The starting design was a 125-residue nanobody that sat against the strands and neighbouring loops of a bacterial AraC-type arabinose-binding/dimerisation domain-containing protein, holding on through CDR2 and CDR3. All structures and binding effects here were predicted rather than measured, and they could be mistaken.

Target: MNIQIIETNDIKEFSPDGIHSTPLLDDNNIRTLLLNLDTNQVVGPCQMDVPVIYYVIEGQGHLRVGDEQAKLQTGSLVVVPVEEVRSITADKHIRVLAVQVS

Starting nanobody: QVQLVETGGGLVQPGGSLRLSCTASGFSFSFYSMNWVRQAPGKGLEWLSGISDTGKRSYYADSVKGRFTISRDNAKNTLYLQMNSLQPDDTAVYFCAKEQIPWVPSSDPDAFDIWGQGTQVTVSS

Folding the sequences together gives this model.
């Protein structure tokens, strides 16, 4: 494994045509993705065959997991288990680190 | 330069089979879930099937489950749809489409950013 330092503060692009996604790291067990959502943009609904850690670097939105909904804000961390249907919606904007752990 | 091209459509009799292919270029095919969507004459888009970036997980709409099989060959940048037991109401233009976000599957066509031009499938006696 090669040690890499990624400055996520250098990755602040948003797209009017959809979510701006940036693959950060991809190794055998960890995939890391930066998701930048502008107002009312949505990632999902989707389900994954691995657990996913979501960490809000900046912004506000909400998460749906199954029938439950929770607010997200800067510093929010949530783990979504395997096969749970989830979606994230930006309220204003939100930058979310998604870490897929296999 | 980013492109999806469907081939393999045509005219078949009811009960027949077809295999569609979709060749991708201009992006990292193996990063993305891929999908098949159809549009019957005068109808909206209907998502049919999706496959994860590695090909290990496949998803199907109830209307095609058991009759259609999605697969991919990442070495050839190619997506496939095997269609069996075709009926007249399977008549449509069939599109392949790319998921917008790496490594995340979806069944919502609004989440697909690159679409092919489509290939016509006609099931008629």
């Amino acid at each position: 494994m090669n040690i890499q330092i990624i400055e996520t503060n250098d990755i602040k692009e948003f797209s009017p045509d959809g979510i701006h996604s940036t693959p950060l790291l991809d190794d055998n067990n960890i995939r890391t993705l930066l998701l930048n959502l502008d107002t009312n943009q949505v990632v999902g609904p989707c389900q994954m065959d691995v657990p996913v850690i979501y960490y809000v670097i900046e912004g506000q939105g909400h998460l749906r997991v199954g029938d439950e909904q929770a607010k997200l804000q800067t510093g929010s961390l949530v783990v979504v288990p395997v096969e749970e249907v989830r979606s994230i919606t930006a309220d204003k904007h939100i930058r979310v680190l998604a870490v897929q752990v296999s | 330069q980013v492109q999806l091209v469907e081939t393999g459509g045509g005219l078949v009799q009811p009960g027949g089979s077809l295999r569609l292919s979709c060749t991708a270029s201009g992006f990292s095919f193996s990063f993305y879930s891929m999908n098949w969507v159809r549009q019957a004459p005068g109808k909206g888009l209907e998502w049919l099937s999706g496959i994860s970036d590695t090909g290990k997980r496949s998803y199907y709409a109830d209307s095609v489950k058991g009759r259609f099989t999605i697969s991919r060959d990442n070495a050839k940048n190619t997506l496939y749809l095997q269609m069996n037991s075709l009926q007249p109401d399977d008549t449509a233009v069939y599109f392949c489409a790319k998921e917008q976000i790496p490594w995340v599957p979806s069944s919502d066509p609004d989440a697909f950013d690159i679409w092919g031009q489509g290939t016509q499938v006609t099931v008629s006696s």

Numbering is sequential along each chain and follows no antibody scheme. In CDR2, Asp53 formed a salt bridge with target Arg31, while Arg57 lay against target Asp49 and paired with Glu83. In CDR3, Gln100 hydrogen-bonded to the backbone of target Ile19, and Ile101 nestled among target Ile19, Ser21, Leu35 and Val43. Binder Pro102 rested on target Pro23 and Leu33. Binder Trp103 covered target Pro23, Asp26, Arg31 and Leu33, its backbone hydrogen-bonding to the target's own Gln100. Binder Val104 and Pro105 met target Cys46 and Met48, respectively. Each mutant was made from the template, meaning the best design so far, initially this one.

Relative to the template, R57H with P102V made the nanobody a poorer predicted binder. The mutant could not be placed reliably, so its contacts were unknown. Histidine, shorter and mostly neutral, would probably lose the salt bridge to target Glu83, while valine would loosen the backbone that proline had held over target Pro23 and Leu33.

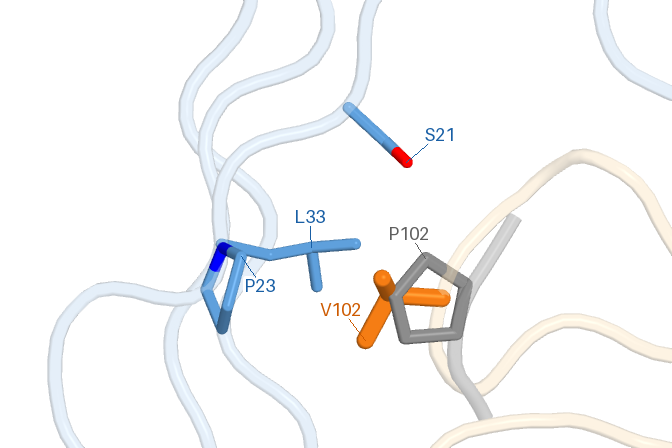
P102V beside target Ser21, Pro23 and Leu33, with the old side chain gray, the new one orange and target residues blue. The close-ups each come from a single predicted structure, whose polar contacts are dashed; the description keeps to bonds found in a majority of the models.

With D53Y, R57S and S106T, computed binding came out weaker than for the template. No convincing complex emerged. Binder Ser106 had only brushed target Pro45, so the likelier cost was removing both charges that had paired with target Arg31 and Glu83.

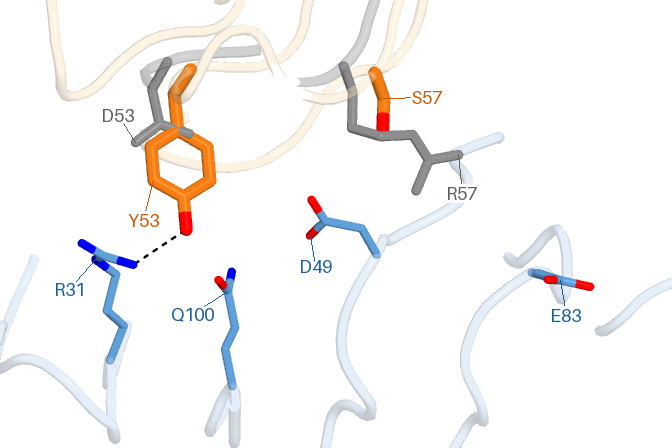
R57S and D53Y with target Arg31, Asp49, Glu83 and Gln100.

With D53K, W103S and P105A present, the nanobody's hold was predicted to loosen greatly. Its position became uncertain. Lysine would put a positive charge opposite target Arg31, serine could hardly cover the tryptophan's broad patch, and alanine would offer target Met48 less surface. Any of these might have contributed.

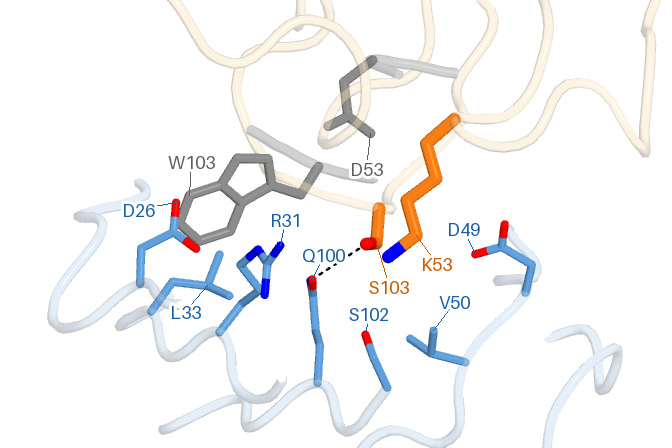
W103S and D53K with nearby target residues, including Asp26, Arg31, Leu33 and Gln100.

The F31W, Q100W mutant was predicted to bind worse than the template, and it had no dependable binding geometry. Binder Phe31 had made no lasting target contact, whereas binder Gln100 had reached the backbone of target Ile19. A bulky indole may have crowded that loop, although an indirect effect from CDR1 was also possible.

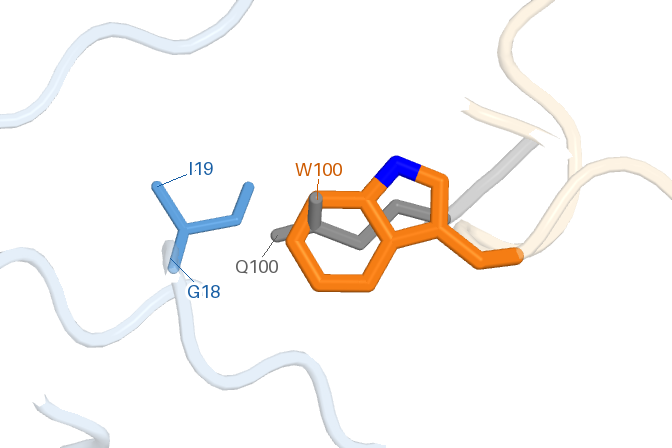
Q100W beside target Gly18 and Ile19.

R57N with W103Y was expected to leave the nanobody far less able to bind. The new interface was unresolved. Tyrosine kept an aromatic ring but may have been a poor match for the indole's footprint between target Pro23 and Arg31, and asparagine had no charge to offer target Glu83.

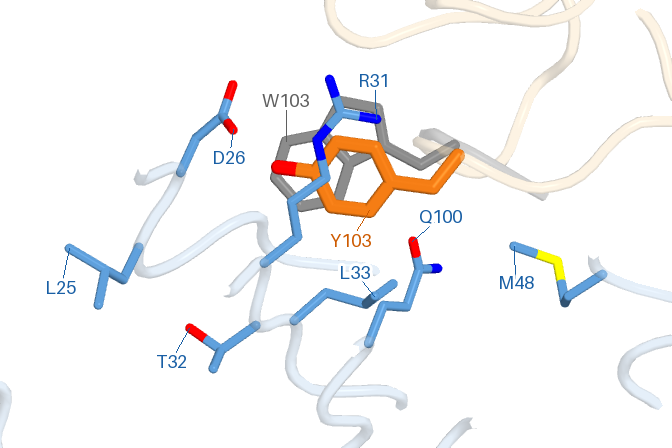
W103Y among target residues including Leu25, Asp26, Arg31 and Leu33.

Following R57E, P102N and S106R, the modelled complex was much less stable than the template's, with no trustworthy arrangement. Glutamate would face target Asp49 and Glu83, plausibly turning attraction into repulsion. A polar asparagine over target Pro23 and Leu33, or a long arginine by Pro45, could have added to the damage.

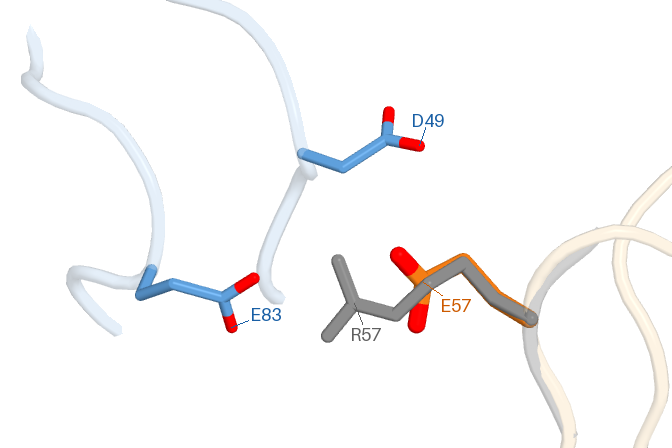
R57E near target Asp49 and Glu83, with the mutant laid onto the template's pose.

Compared with the template, D53S with I101V gave a poorer predicted binder. Its placement was again doubtful. Serine could not keep the salt bridge to target Arg31, and valine, one carbon smaller, probably filled the space among target Ile19, Leu35 and Val43 less completely.

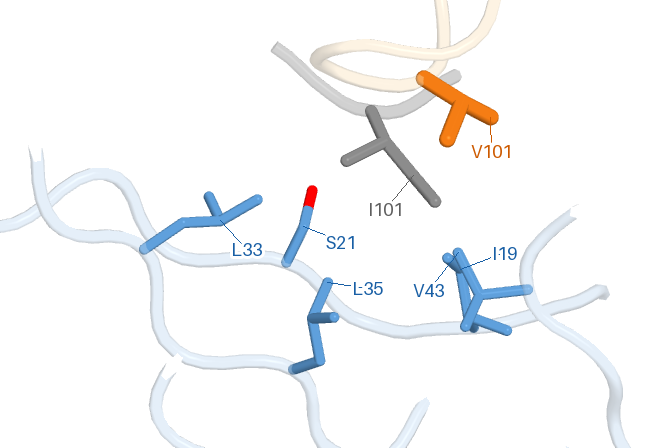
I101V among target Ile19, Ser21, Leu33, Leu35 and Val43.

With S28A, S52R and E99D, predicted binding came out far stronger, and this mutant replaced the starting design as the template. Binder Ser52 had made no persistent contact, but Arg52 reached out to form a salt bridge with target Asp49 and a hydrogen bond with target Gln100. Binder Tyr59 also settled against target Gln47 and hydrogen-bonded to its backbone. These gains apparently outweighed Arg52's closeness to the positive target Arg31 and the lost contact between binder Pro102 and target Leu33. Positions 28 and 99 did not steadily engage the target before or after, so S52R was the most visible explanation, though it was never tested alone.

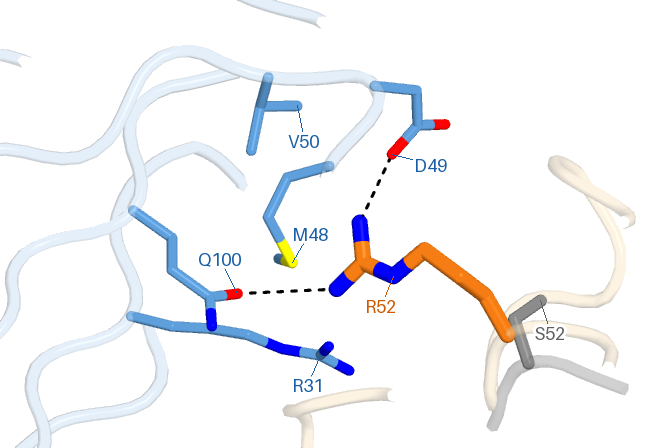
S52R with target Arg31, Met48, Asp49, Val50 and Gln100.

Once R52Y and W103V were in place, the computed hold was much looser than the new template's. No clear binding mode survived. Tyrosine could not reproduce the salt bridge to target Asp49, and valine was presumably too small to span target Pro23, Asp26, Arg31 and Leu33.

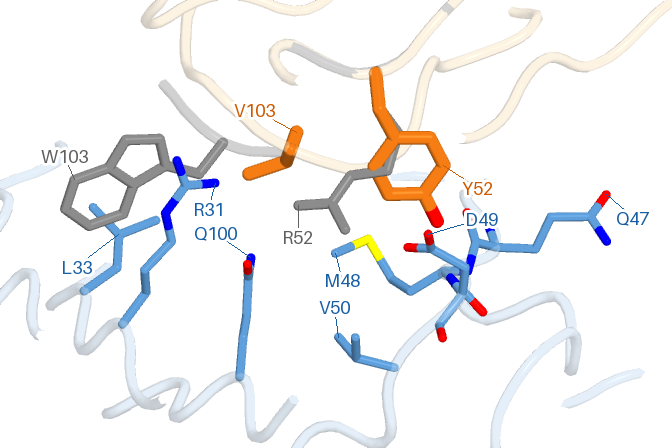
W103V and R52Y laid onto the template's pose, near target residues including Arg31, Leu33, Asp49 and Gln100.

The Y59D, P102Q mutant was predicted to bind far worse than the template. Binder Gln102 still lay on target Pro23, as the proline had, but Asp59 gave up the tyrosine's packing and backbone hydrogen bond at target Gln47. Binder Arg52 also lost its bond to target Gln100, suggesting that the CDR2 side of the interface had slackened.

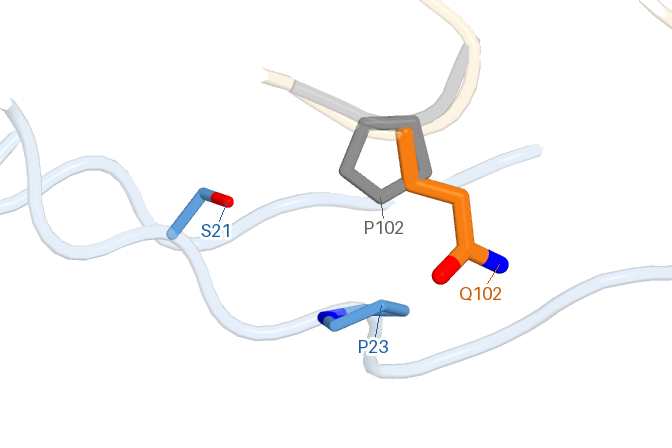
P102Q beside target Ser21 and Pro23.

D53S with S107G was expected to leave the nanobody much less able to bind, and its orientation could not be established. Binder Ser107 had merely grazed target Pro45. Losing the salt bridge to target Arg31 seemed the more direct cost, especially with binder Arg52 now near that positive charge, though glycine may also have made CDR3 floppier.

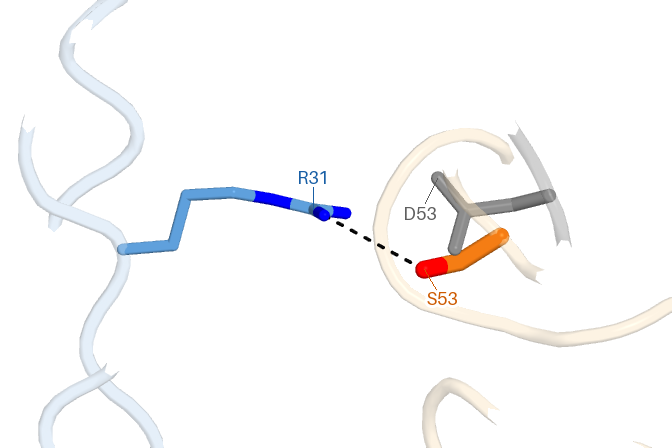
D53S opposite target Arg31.

Following Q100Y and I101R, the complex was computed to be far less stable than the template's. There was no reliable structure to inspect. Arginine would push a charge into the isoleucine's greasy seat among target Ile19, Leu35 and Val43, while tyrosine would add bulk where glutamine had bonded to the Ile19 backbone.

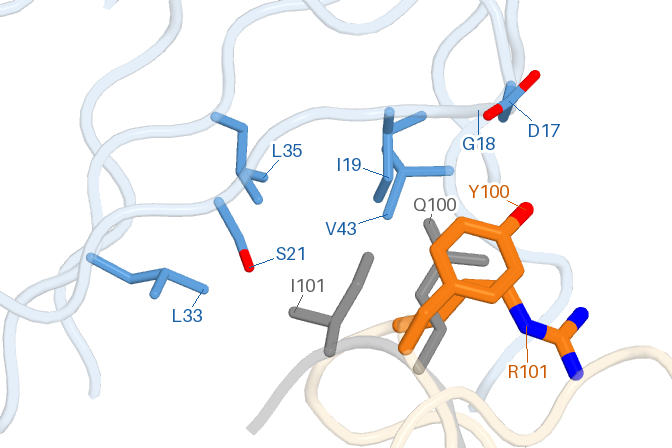
Q100Y and I101R with target residues including Gly18, Ile19, Leu35 and Val43.

Relative to the template, Q100A with P109L made the nanobody a better predicted binder, and both mutations were carried forward. Alanine gave up the hydrogen bond to target Ile19, which was evidently dispensable in this combination, and neither proline nor leucine at 109 made regular contact. Meanwhile binder Ser106 gained a hydrogen bond to the backbone of target Pro45. CDR3 may have settled differently, but the contacts did not show which mutation was responsible.

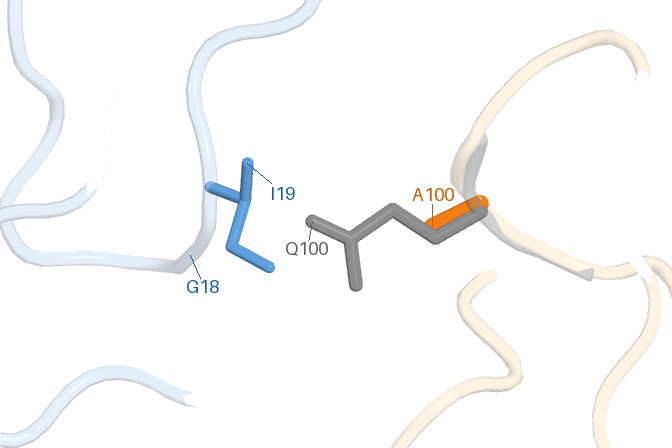
Q100A beside target Gly18 and Ile19.

With R52Y, K56A and D108P, modelled binding came out far weaker than for this new template. Binder Tyr52 leaned on target Asp49 and bonded to the Gln47 backbone, but lacked the arginine's salt bridge and its bond to target Gln100. Binder Tyr59 and Ser106 lost their hydrogen bonds too, although Pro102 regained target Leu33. The other two mutations removed only glancing contacts, with target Asp49 and Pro45. Relieving the like-charge encounter with target Arg31 apparently did not repay the lost polar interactions.

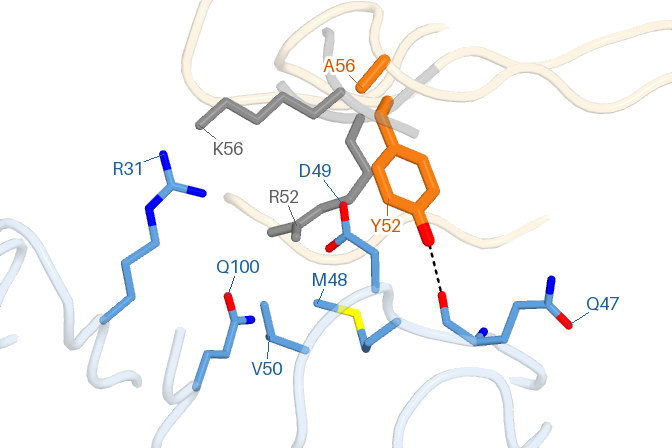
R52Y and K56A with target residues including Arg31, Gln47, Asp49 and Gln100.

With Y59T, P105D and S106L present, the hold was predicted to loosen sharply. Binder Thr59 no longer engaged target Gln47, Asp105 only skimmed target Cys46 to Met48 where proline had sat against the methionine, and Leu106 lost the hydrogen bond to target Pro45. The bond from binder Arg52 to target Gln100 went as well. All three mutations eroded contacts with one target loop, which probably explained the size of the loss.

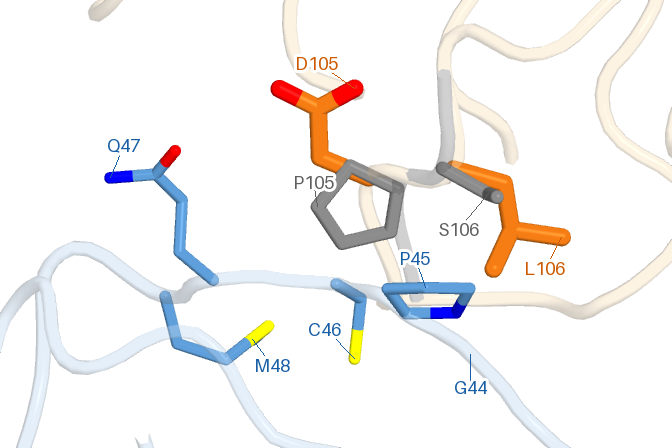
P105D and S106L along target Gly44 to Met48.

The I101W, S106F mutant was computed to bind far worse than the template and could not be seated with any certainty. Tryptophan was probably too large for the site among target Ile19, Leu35 and Val43, and phenylalanine had no hydroxyl to offer the backbone of target Pro45.

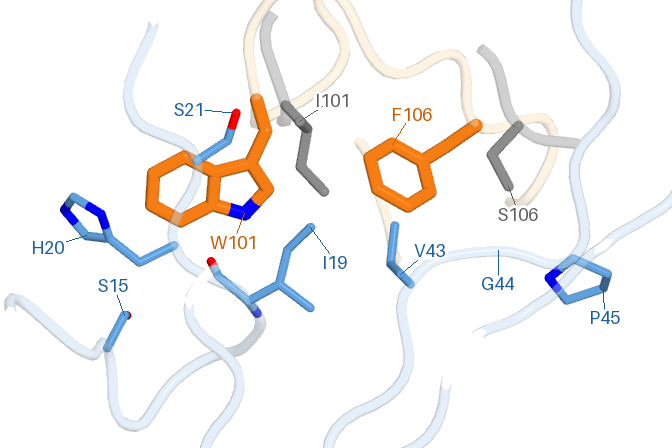
I101W and S106F with target residues including Ile19, Ser21, Val43 and Pro45.

T54D with R57H was expected to leave the nanobody far less able to bind than the template. Binder His57 lost the salt bridge to target Glu83 and scarcely reached Asp49. Binder Asp54 formed no pair with target Arg31, which the threonine had lightly touched. Binder Arg52 shifted away from Arg31 and against Asp49, losing its bond to target Gln100, and Tyr59 lost its bond to target Gln47. Renewed contact between binder Pro102 and target Leu33 seemingly could not compensate.

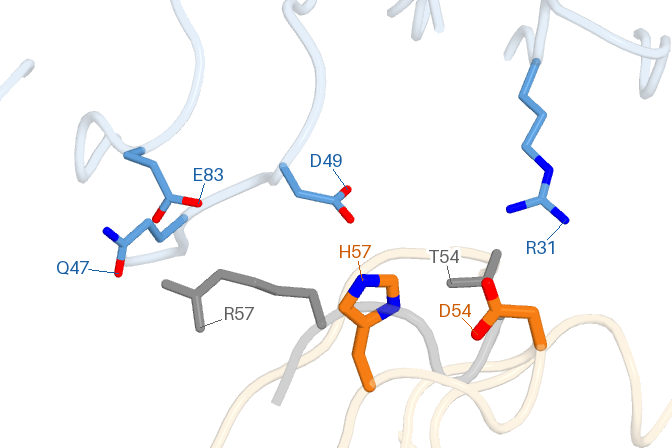
R57H and T54D with target Arg31, Gln47, Asp49 and Glu83.

The best design overall carried S28A, S52R, E99D, Q100A and P109L. It was predicted to bind far better than the starting nanobody, with moderate confidence in the modelled interface.

Final nanobody: QVQLVETGGGLVQPGGSLRLSCTASGFAFSFYSMNWVRQAPGKGLEWLSGIRDTGKRSYYADSVKGRFTISRDNAKNTLYLQMNSLQPDDTAVYFCAKDAIPWVPSSDLDAFDIWGQGTQVTVSS

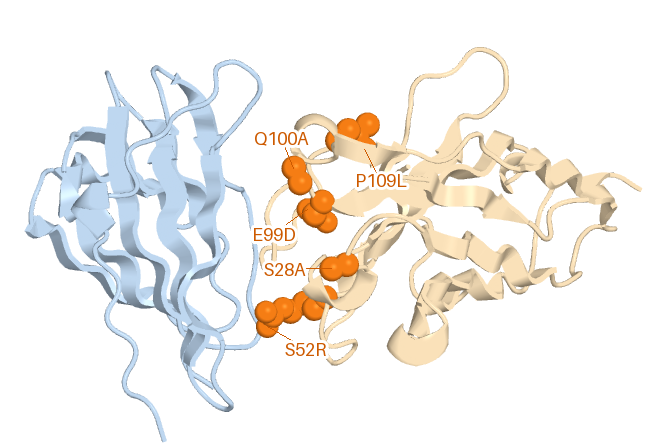
The whole final complex, with the target pale blue, the nanobody pale orange and side chains that differ from the start as orange spheres.

The predictions favored a charged CDR2 beside a closely fitted, largely nonpolar CDR3, although mutations always came in groups and each position's preference remained an inference. In CDR2, that meant long positive side chains at 52 and 57 for target Asp49 and Glu83, aspartate at 53 for target Arg31, and tyrosine at 59 against target Gln47. In CDR3, it meant a medium-sized hydrophobic Ile101, the broad ring of Trp103, compact nonpolar Pro102, Val104 and Pro105, and a small hydrogen-bond donor at 106 for the backbone of target Pro45. Position 100 could be as small as alanine. The predictions argued against removing or reversing the CDR2 salt-bridging charges, shrinking Tyr59 or Trp103, putting charge at 101 or 105, and placing bulky aromatics at 100, 101 or 106.